# Side-chain swaps in a minibinder against a Clostridium DUF4280 protein

The starting design is a 69-residue minibinder that sets one helix and one strand against a DUF4280 domain-containing protein from Clostridium. All structures and outcomes here come from computation rather than experiment.

Target sequence: MAMTYVVDGAKIKCSKAIGESTLKKSDEWNLELHDKKMLTVADNKPDENVVPFKMCTSSKNPKVKESGNNQAPCKPVILKKWAKGKTDVYLKGELALNSECILSCMYGGIIKIIDDGQSE

Starting design: QEIEYRIRGDILTITIPAKKETIEVPIRFDEKTGVLYVEAPKKNADVVLKAAAQMQEEKRPPVRVKINQ

A model of the two together, with the target as the first chain:
Amino acid sequence: MAMTYVVDGAKIKCSKAIGESTLKKSDEWNLELHDKKMLTVADNKPDENVVPFKMCTSSKNPKVKESGNNQAPCKPVILKKWAKGKTDVYLKGELALNSECILSCMYGGIIKIIDDGQSE
Amino acid sequence: QEIEYRIRGDILTITIPAKKETIEVPIRFDEKTGVLYVEAPKKNADVVLKAAAQMQEEKRPPVRVKINQ
């Protein structure tokens, strides 16, 4: 059981996307783990925290339906915090993001952490 | 779980009252940058990060944590 904490620069994959993407931490927080800012379950904002994937292939995405080739640039729609962040470490009241957490996009994509960002 | 911490010299002491446990980890304060460095073994990662988060809420210096594998 090798749950790890997730930091700025983590790599992610979406079940409805082509390619990998990354997470970013933009907020002020002077706590670093392995020289990178820790993320929380509240760090779920498109562009600010979740760098868009290259292409979305979800049939629930209207731009994919309009494309004629079943894919369109990723523009995630995220309304909920990361789930499964069950540690008791809190950063300004928000649960620290861990490698087992998942994030849901309204277009049906499930975003998972594939690298916690602590290496390099 | 609640923790308490104390810094004396180069030692961070973390007390976990509910378990009646005390953990000591080495620290280093870099006077040039104003940064507090903490290294801890993996088994203590959670309590060390809790203490570091409390330090930030209390406006103490920036904290950088390394977890040893």
């Amino acid at each position: 059981m090798a749950m790890t904490y997730v930091v700025d620069g983590a790599k992610i994959k979406c079940s409805k996307a082509i390619g990998e993407s990354t997470l970013k931490k933009s907020d002020e927080w002077n706590l670093e783990l392995h020289d990178k800012k820790m993320l929380t379950v509240a760090d779920n904002k498109p562009d600010e925290n979740v760098v868009p994937f290259k292409m979305c292939t979800s049939s629930k995405n209207p731009k994919v339906k309009e494309s004629g080739n079943n894919q369109a640039p990723c523009k995630p729609v995220i309304l909920k915090k990361w789930a499964k962040g069950k540690t008791d470490v809190y950063l300004k009241g928000e649960l620290a993001l861990n490698s087992e957490c998942i994030l849901s996009c309204m277009y049906g994509g499930i975003i998972k952490i594939i690298d916690d960002g602590q290496s390099e | 779980q609640e923790i308490e911490y104390r810094i004396r010299g180069d030692i961070l002491t973390i007390t976990i009252p509910a378990k009646k446990e005390t953990i000591e980890v080495p620290i280093r304060f870099d006077e040039k940058t104003g940064v507090l460095y903490v290294e801890a073994p993996k088994k203590n990662a959670d309590v060390v990060l809790k203490a570091a988060a409390q330090m930030q809420e209390e406006k103490r210096p920036p904290v950088r944590v390394k977890i040893n594998q």

On binder strand 5, V63, V65 and I67 make backbone hydrogen bonds along target N30 to H34, while R64 forms a salt bridge with target E32. On helix 1, D46 hydrogen-bonds to target Y5, L49 rests against target Y5 and M38, and K50 pairs with target D88.

Each variant adds swaps to the template, the best binder so far, and these carry forward only if the variant improves on it.

## 1. Q1Y+L49N+K50V+Q56F

After these swaps, the binder is predicted to hold the target far more loosely than the template does. No reliable pose emerges. Plausibly, N49 is too polar for target Y5 and M38, and V50 cannot replace the salt bridge to target D88, but neither swap is tested alone.

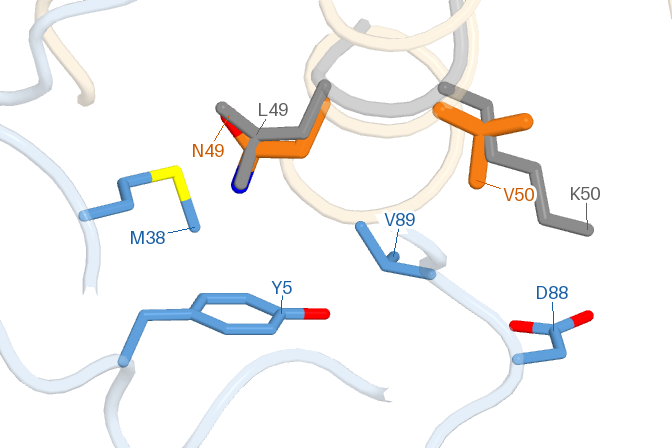
L49N+K50V overlaid on the template pose, with old side chains gray, new ones orange and target Y5, M38, D88 and V89 blue. Here and below, any dashes link polar atoms that lie close in one sampled model; only those that persist from model to model count as bonds in the text.

## 2. D46N+Q56V+E57S+R64N

Against the template, this variant is computed to bind more strongly, and it becomes the new template. Binder N64 trades arginine's salt bridge to target E32 for hydrogen bonds to the side chain and backbone of target D35. On the helix, N46 replaces a like-charge approach to target D88 with a hydrogen bond, V56 still meets target N30, and S57 makes no lasting contact. Either asparagine could contribute to the gain.

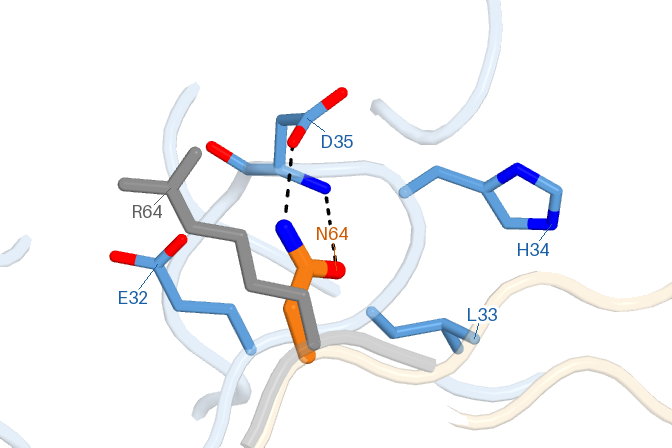
R64N beside target E32, L33, H34 and D35.

## 3. L49K+K66A

L49K+K66A is expected to make a far poorer binder than the template. Its placement is uncertain. Lysine puts a charge where leucine lay against target Y5, M38 and V89, while alanine removes the strand side chain that touched target H34 and paired with D35. Both may be costly.

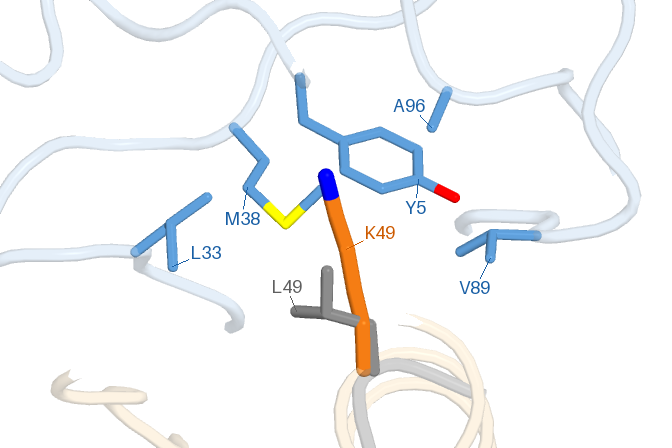
L49K overlaid on the template pose, near target Y5, M38 and V89.

## 4. N46D+P62R

For N46D+P62R, the predicted result is better binding, and both swaps join the template. Binder R62, on strand 5, forms a salt bridge with target E32, where proline only leaned on target N30. The restored D46 keeps the hydrogen bond to target Y5 and also packs against it. The new charge pair is a plausible cause, though not an isolated one.

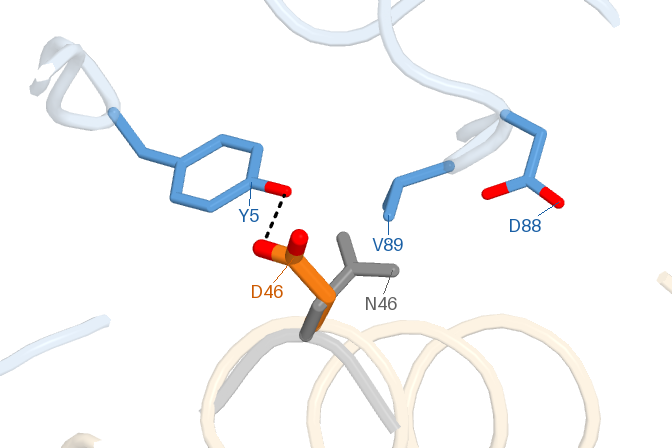
N46D beside target Y5, D88 and V89.

## 5. D46V+K50R+R62Y+N64H

With these swaps, modelled binding weakens sharply. Binder V46 loses the hydrogen bond to target Y5, and R50 touches target D88 without a salt bridge. On the strand, Y62 exchanges its charge pair with target E32 for a hydrogen bond to target E28, and H64 bonds to target E32 instead of D35. The new contacts apparently cannot repay the polar ones lost.

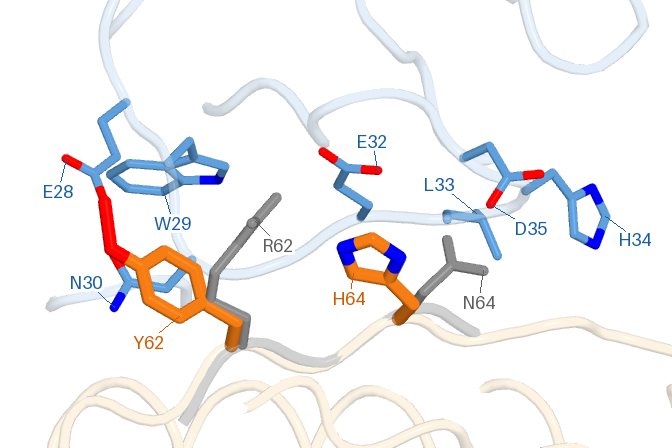
R62Y+N64H beside target E28, N30, E32 and D35.

## 6. A52K+A53I+R60I+N64T

This change seems to hurt predicted binding badly. No dependable pose is found. Larger residues replace the helix alanines near target L31 and may crowd it, while threonine may not reproduce the hydrogen bonds from binder N64 to target D35. Loop residue R60 had only grazed target N30.

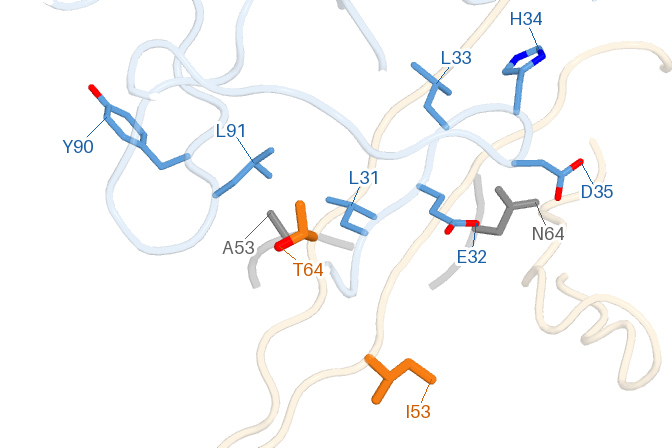
A53I+N64T overlaid on the template pose, near target L31, E32, D35, Y90 and L91.

## 7. D46Q+L49H+K50R+R60Q

After these swaps, the binder is expected to grip far more loosely than the template. The model settles on no clear arrangement. The helix residues facing target Y5, M38 and D88 all change together, so the loss may reflect disruption of both the leucine packing and the polar contacts around it.

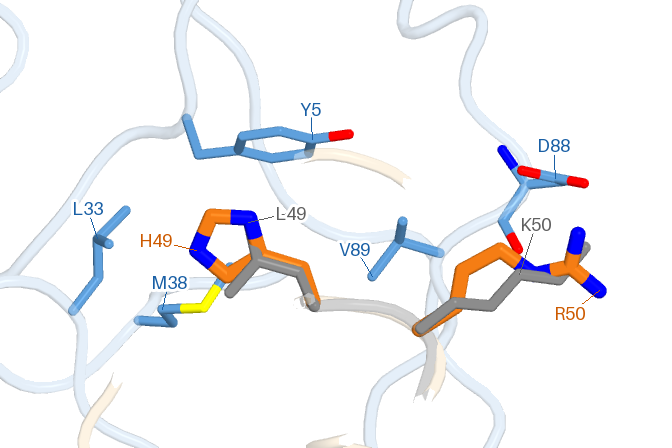
L49H+K50R overlaid on the template pose, near target Y5, M38 and D88.

## 8. P61I+I67L

Relative to the template, P61I+I67L gives stronger computed binding and is carried forward. Binder L67 keeps isoleucine's packing on target L33 and its backbone bond to target H34, which binder K66 now also touches. Loop residue I61 loses proline's backbone bond to target N30. These small shifts do not clearly explain the gain.

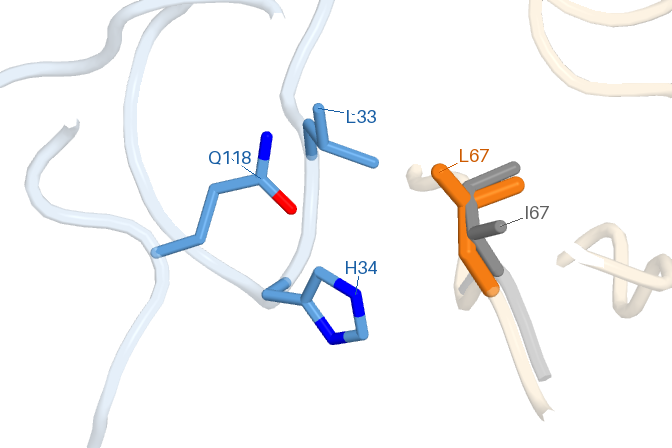
I67L beside target L33, H34 and Q118.

## 9. D46N+A53Y

D46N+A53Y is predicted to yield a poorer binder than the template. Tyrosine reaches from the helix to target L31, L91 and K92, a surface alanine hardly touched. However, N46 leaves target Y5 for V89, and binder Q1 loses its bond to target D88. Since N46 bonded to target Y5 in variant 2, the bulky ring may be displacing the helix.

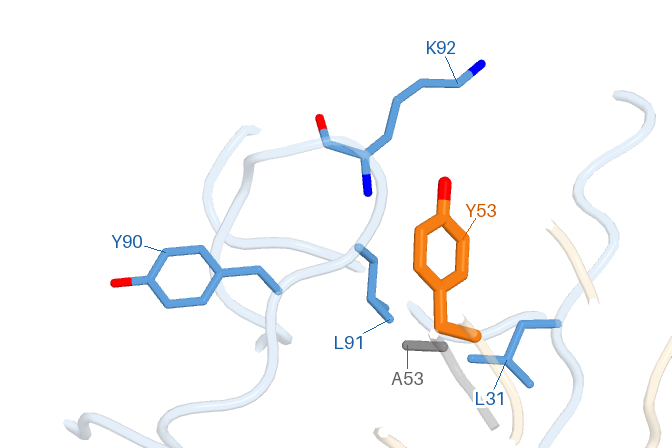
A53Y beside target L31, Y90, L91 and K92.

## 10. Q1Y+N64H

For Q1Y+N64H, predicted binding comes out worse. The binder's first residue keeps its backbone bond to target D88. Histidine still touches target E32 but loses asparagine's hydrogen bonds to target D35, and the salt bridge from binder R62 also disappears. Position 64 is therefore the likelier cause.

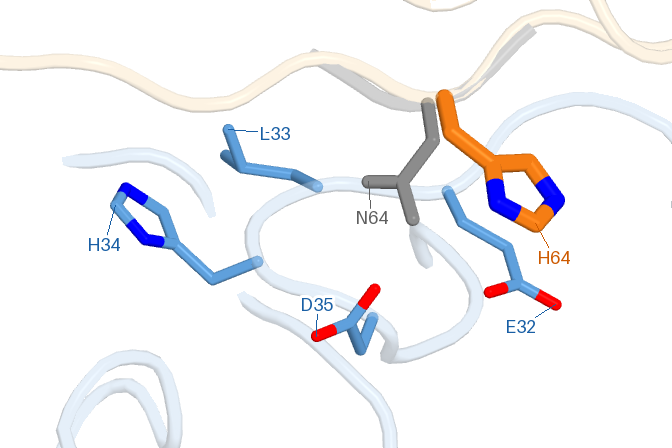
N64H beside target E32, L33, H34 and D35.

## 11. Y37N+V65P

With Y37N+V65P, computed binding weakens greatly. Valine paired its backbone with target E32 and H34, whereas proline, which lacks an amide hydrogen, makes no stable contact. The binder shifts, and N37 on strand 4 engages target E32, H34 and D35. Broken strand pairing probably outweighs these new contacts.

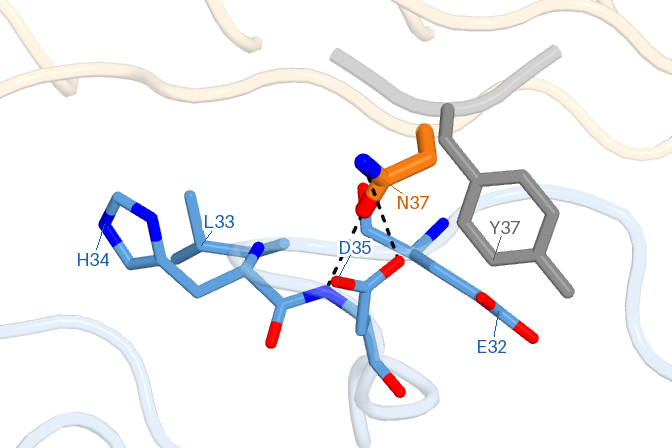
Y37N near target E32, H34 and D35, with the old binder overlaid on the new pose.

## 12. A45L+I61T

The A45L+I61T change appears to hurt modelled binding. On the helix, L45 gains a contact with target Y5 that alanine lacked, while T61, like isoleucine, only brushes target N30. The cost may lie further along the binder, where K66 no longer packs against target H34 and L67 moves from target L33 to H34.

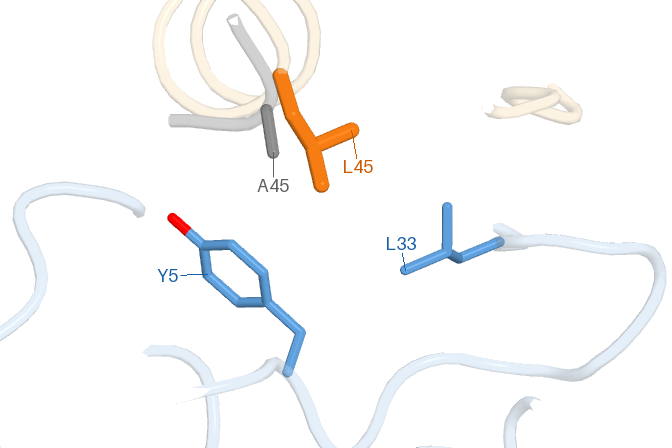
A45L beside target Y5 and L33.

## 13. V63I+L67Q

After V63I+L67Q, the predicted hold on the target is far looser. Both strand positions keep their backbone bonds and their respective packing on target L31 and L33, although binder K66 comes away from target H34. The contacts hardly explain so large a loss, but polar glutamine may be a poor partner for hydrophobic target L33.

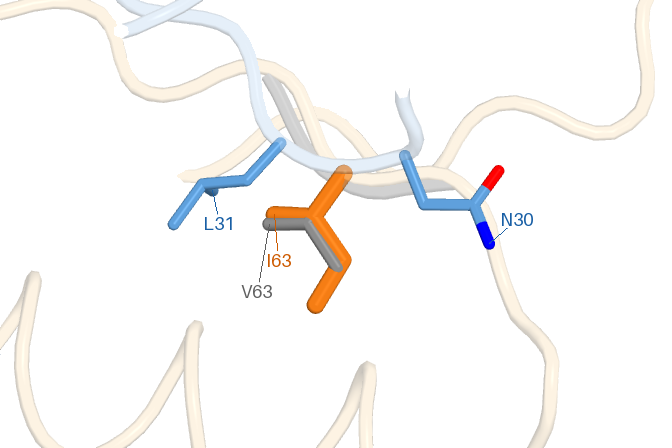
V63I beside target N30 and L31.

## 14. V63L+V65N

Compared with the template, V63L+V65N is far weaker in computed binding. It has no trustworthy pose. Both valines paired with the target backbone while covering target L31 and L33. Valine's beta-branched shape favors a strand, so these swaps may loosen the pairing, with asparagine also sacrificing hydrophobic contact.

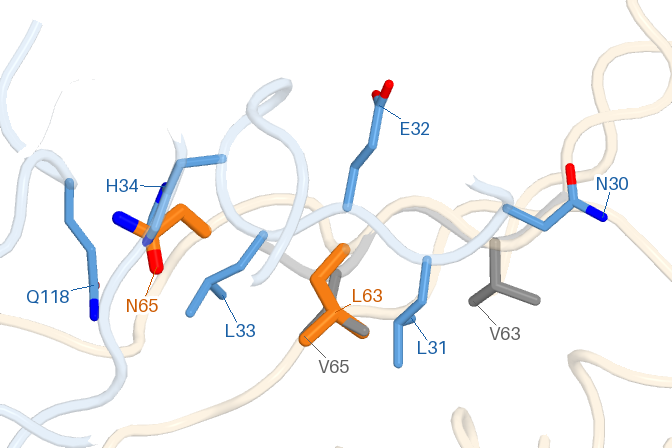
V63L+V65N overlaid on the template pose, along target N30 to H34.

## 15. Q1K+A52L

Q1K+A52L is expected to give a poorer binder. The terminal lysine loses glutamine's backbone bond to target D88, and L52 on the helix, despite its size, skims target L31 just as alanine did. Binder K66 also loses its packing on target H34, so the variant seems to shed contacts without compensation.

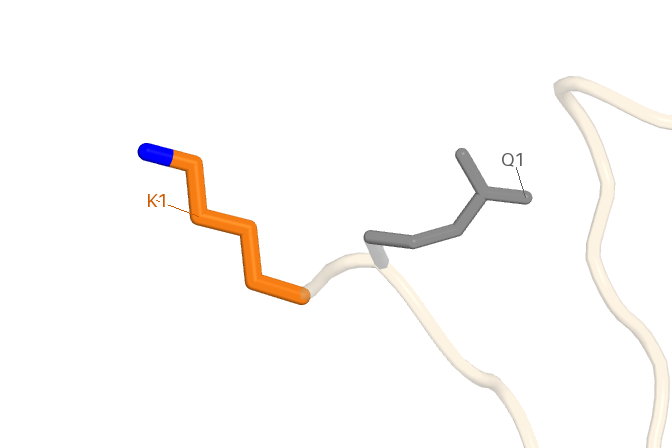
Q1K, with the old binder overlaid on the new pose and no target residue near enough to draw.

## 16. Q1F+L49R+N64L+V65L

For this variant, the prediction is far worse binding. Its pose is unresolved. Arginine brings charge to the patch at target Y5 and M38, L64 has no side-chain group to hydrogen-bond with target D35, and L65 alters the strand over target L33. Any of these could contribute.

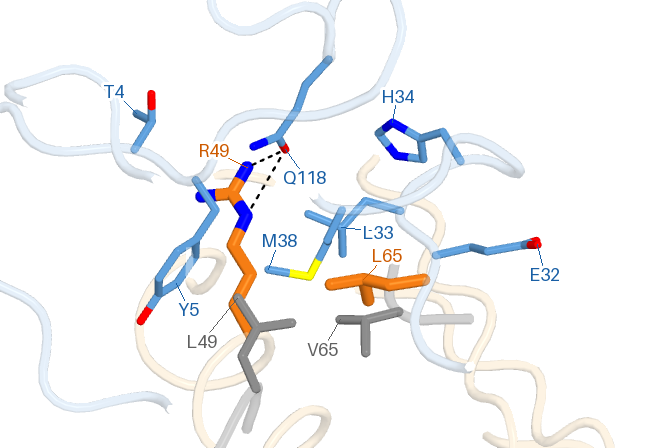
L49R+V65L near target Y5, E32, L33, H34 and M38.

## 17. A53W+R62K+V63I+K66Y

With these swaps, predicted binding holds about steady, and the template stays. Binder W53 extends onto target W29, L31, L91 and K92, while K62 preserves the salt bridge to target E32 and I63 the strand pairing. Binder Y66 replaces a salt bridge to target D35 with a hydrogen bond. Gains may offset losses, which include the bond from binder Q1 to target D88. The tolerance of I63 here points tentatively to L67Q as the problem in variant 13.

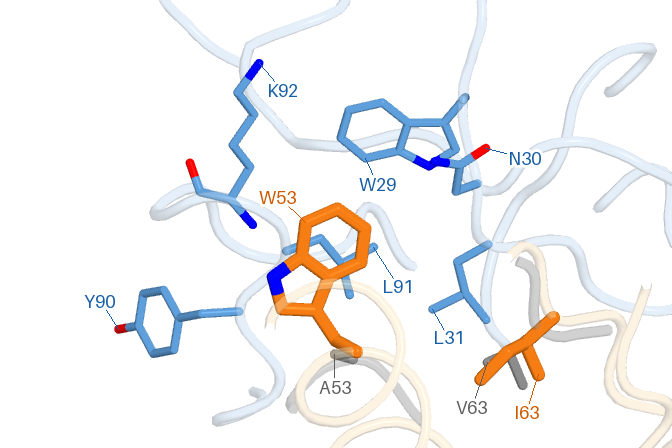
A53W+V63I beside target W29, L31, L91 and K92.

## 18. A53V+L67V

The A53V+L67V change seems to hurt computed binding. On the helix, V53 still scarcely reaches target L31, Y90 and L91. Binder V67 keeps the backbone bond to target H34 but loses target L33, probably because it is too short. The salt bridge from binder R62 to target E32 also goes.

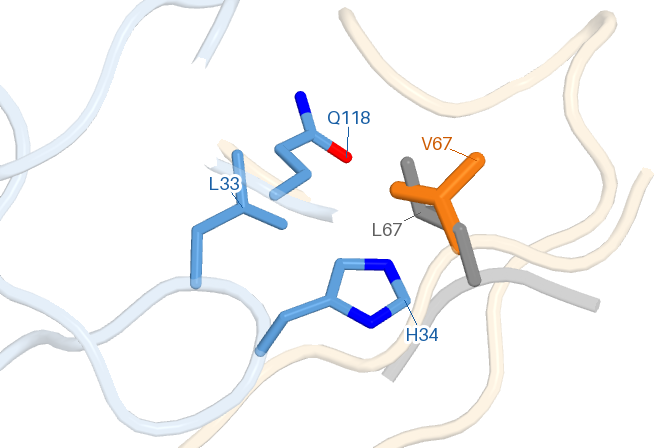
L67V beside target L33, H34 and Q118.

## 19. Y37F+V56A

After Y37F+V56A, the binder is predicted to hold on about as tightly as the template, which is retained. Either ring at binder position 37 only grazes target D35, and A56 meets target N30 as valine did. Neither the hydroxyl nor valine's extra bulk appears important.

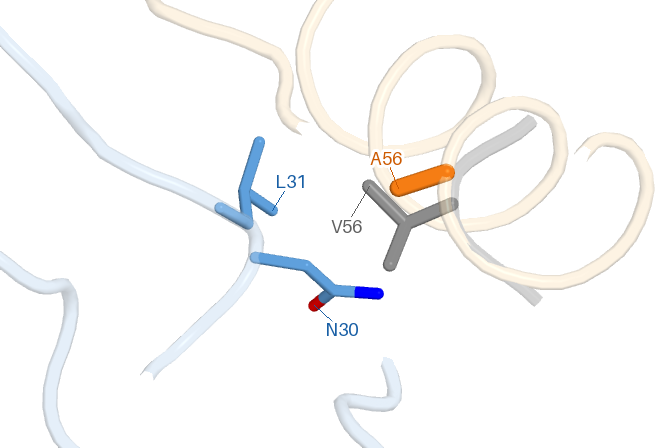
V56A beside target N30 and L31.

## What the target wants from a binder

The best design is variant 8, which carries Q56V+E57S+P61I+P62R+R64N+I67L relative to the start. It is predicted to bind far better than the starting design, with a confidently modelled interface.

Final design: QEIEYRIRGDILTITIPAKKETIEVPIRFDEKTGVLYVEAPKKNADVVLKAAAQMVSEKRIRVNVKLNQ

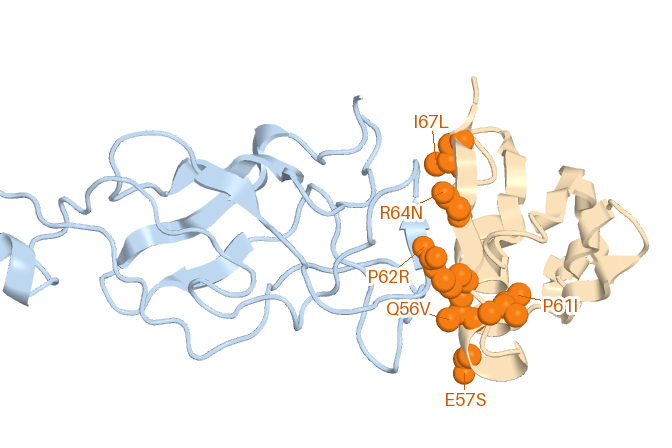
The final complex, with the target pale blue, the binder pale orange and side chains that differ from the start as orange spheres.

The predictions favor a binder strand paired along target N30 to H34, with alternating side-chain chemistry. One face is hydrophobic, with V63 on target L31 and with V65 and L67 on target L33. The other is polar, with a positive residue at 62 for target E32, asparagine at 64 for target D35, and lysine or possibly tyrosine at 66 for target H34 and D35. On the helix, they favor L49 against target Y5 and M38, flanked by D46 bonding to target Y5 and K50 pairing with target D88. A small residue suffices at binder position 56.

They disfavor polar or charged residues at binder position 49, replacement of K50, N64 or V65, and a shorter or polar residue at 67. Variants with added bulk at 45, 52 or 53 bring no predicted gain. Because every variant combines swaps, these preferences remain inferences, firmest where a pattern recurs.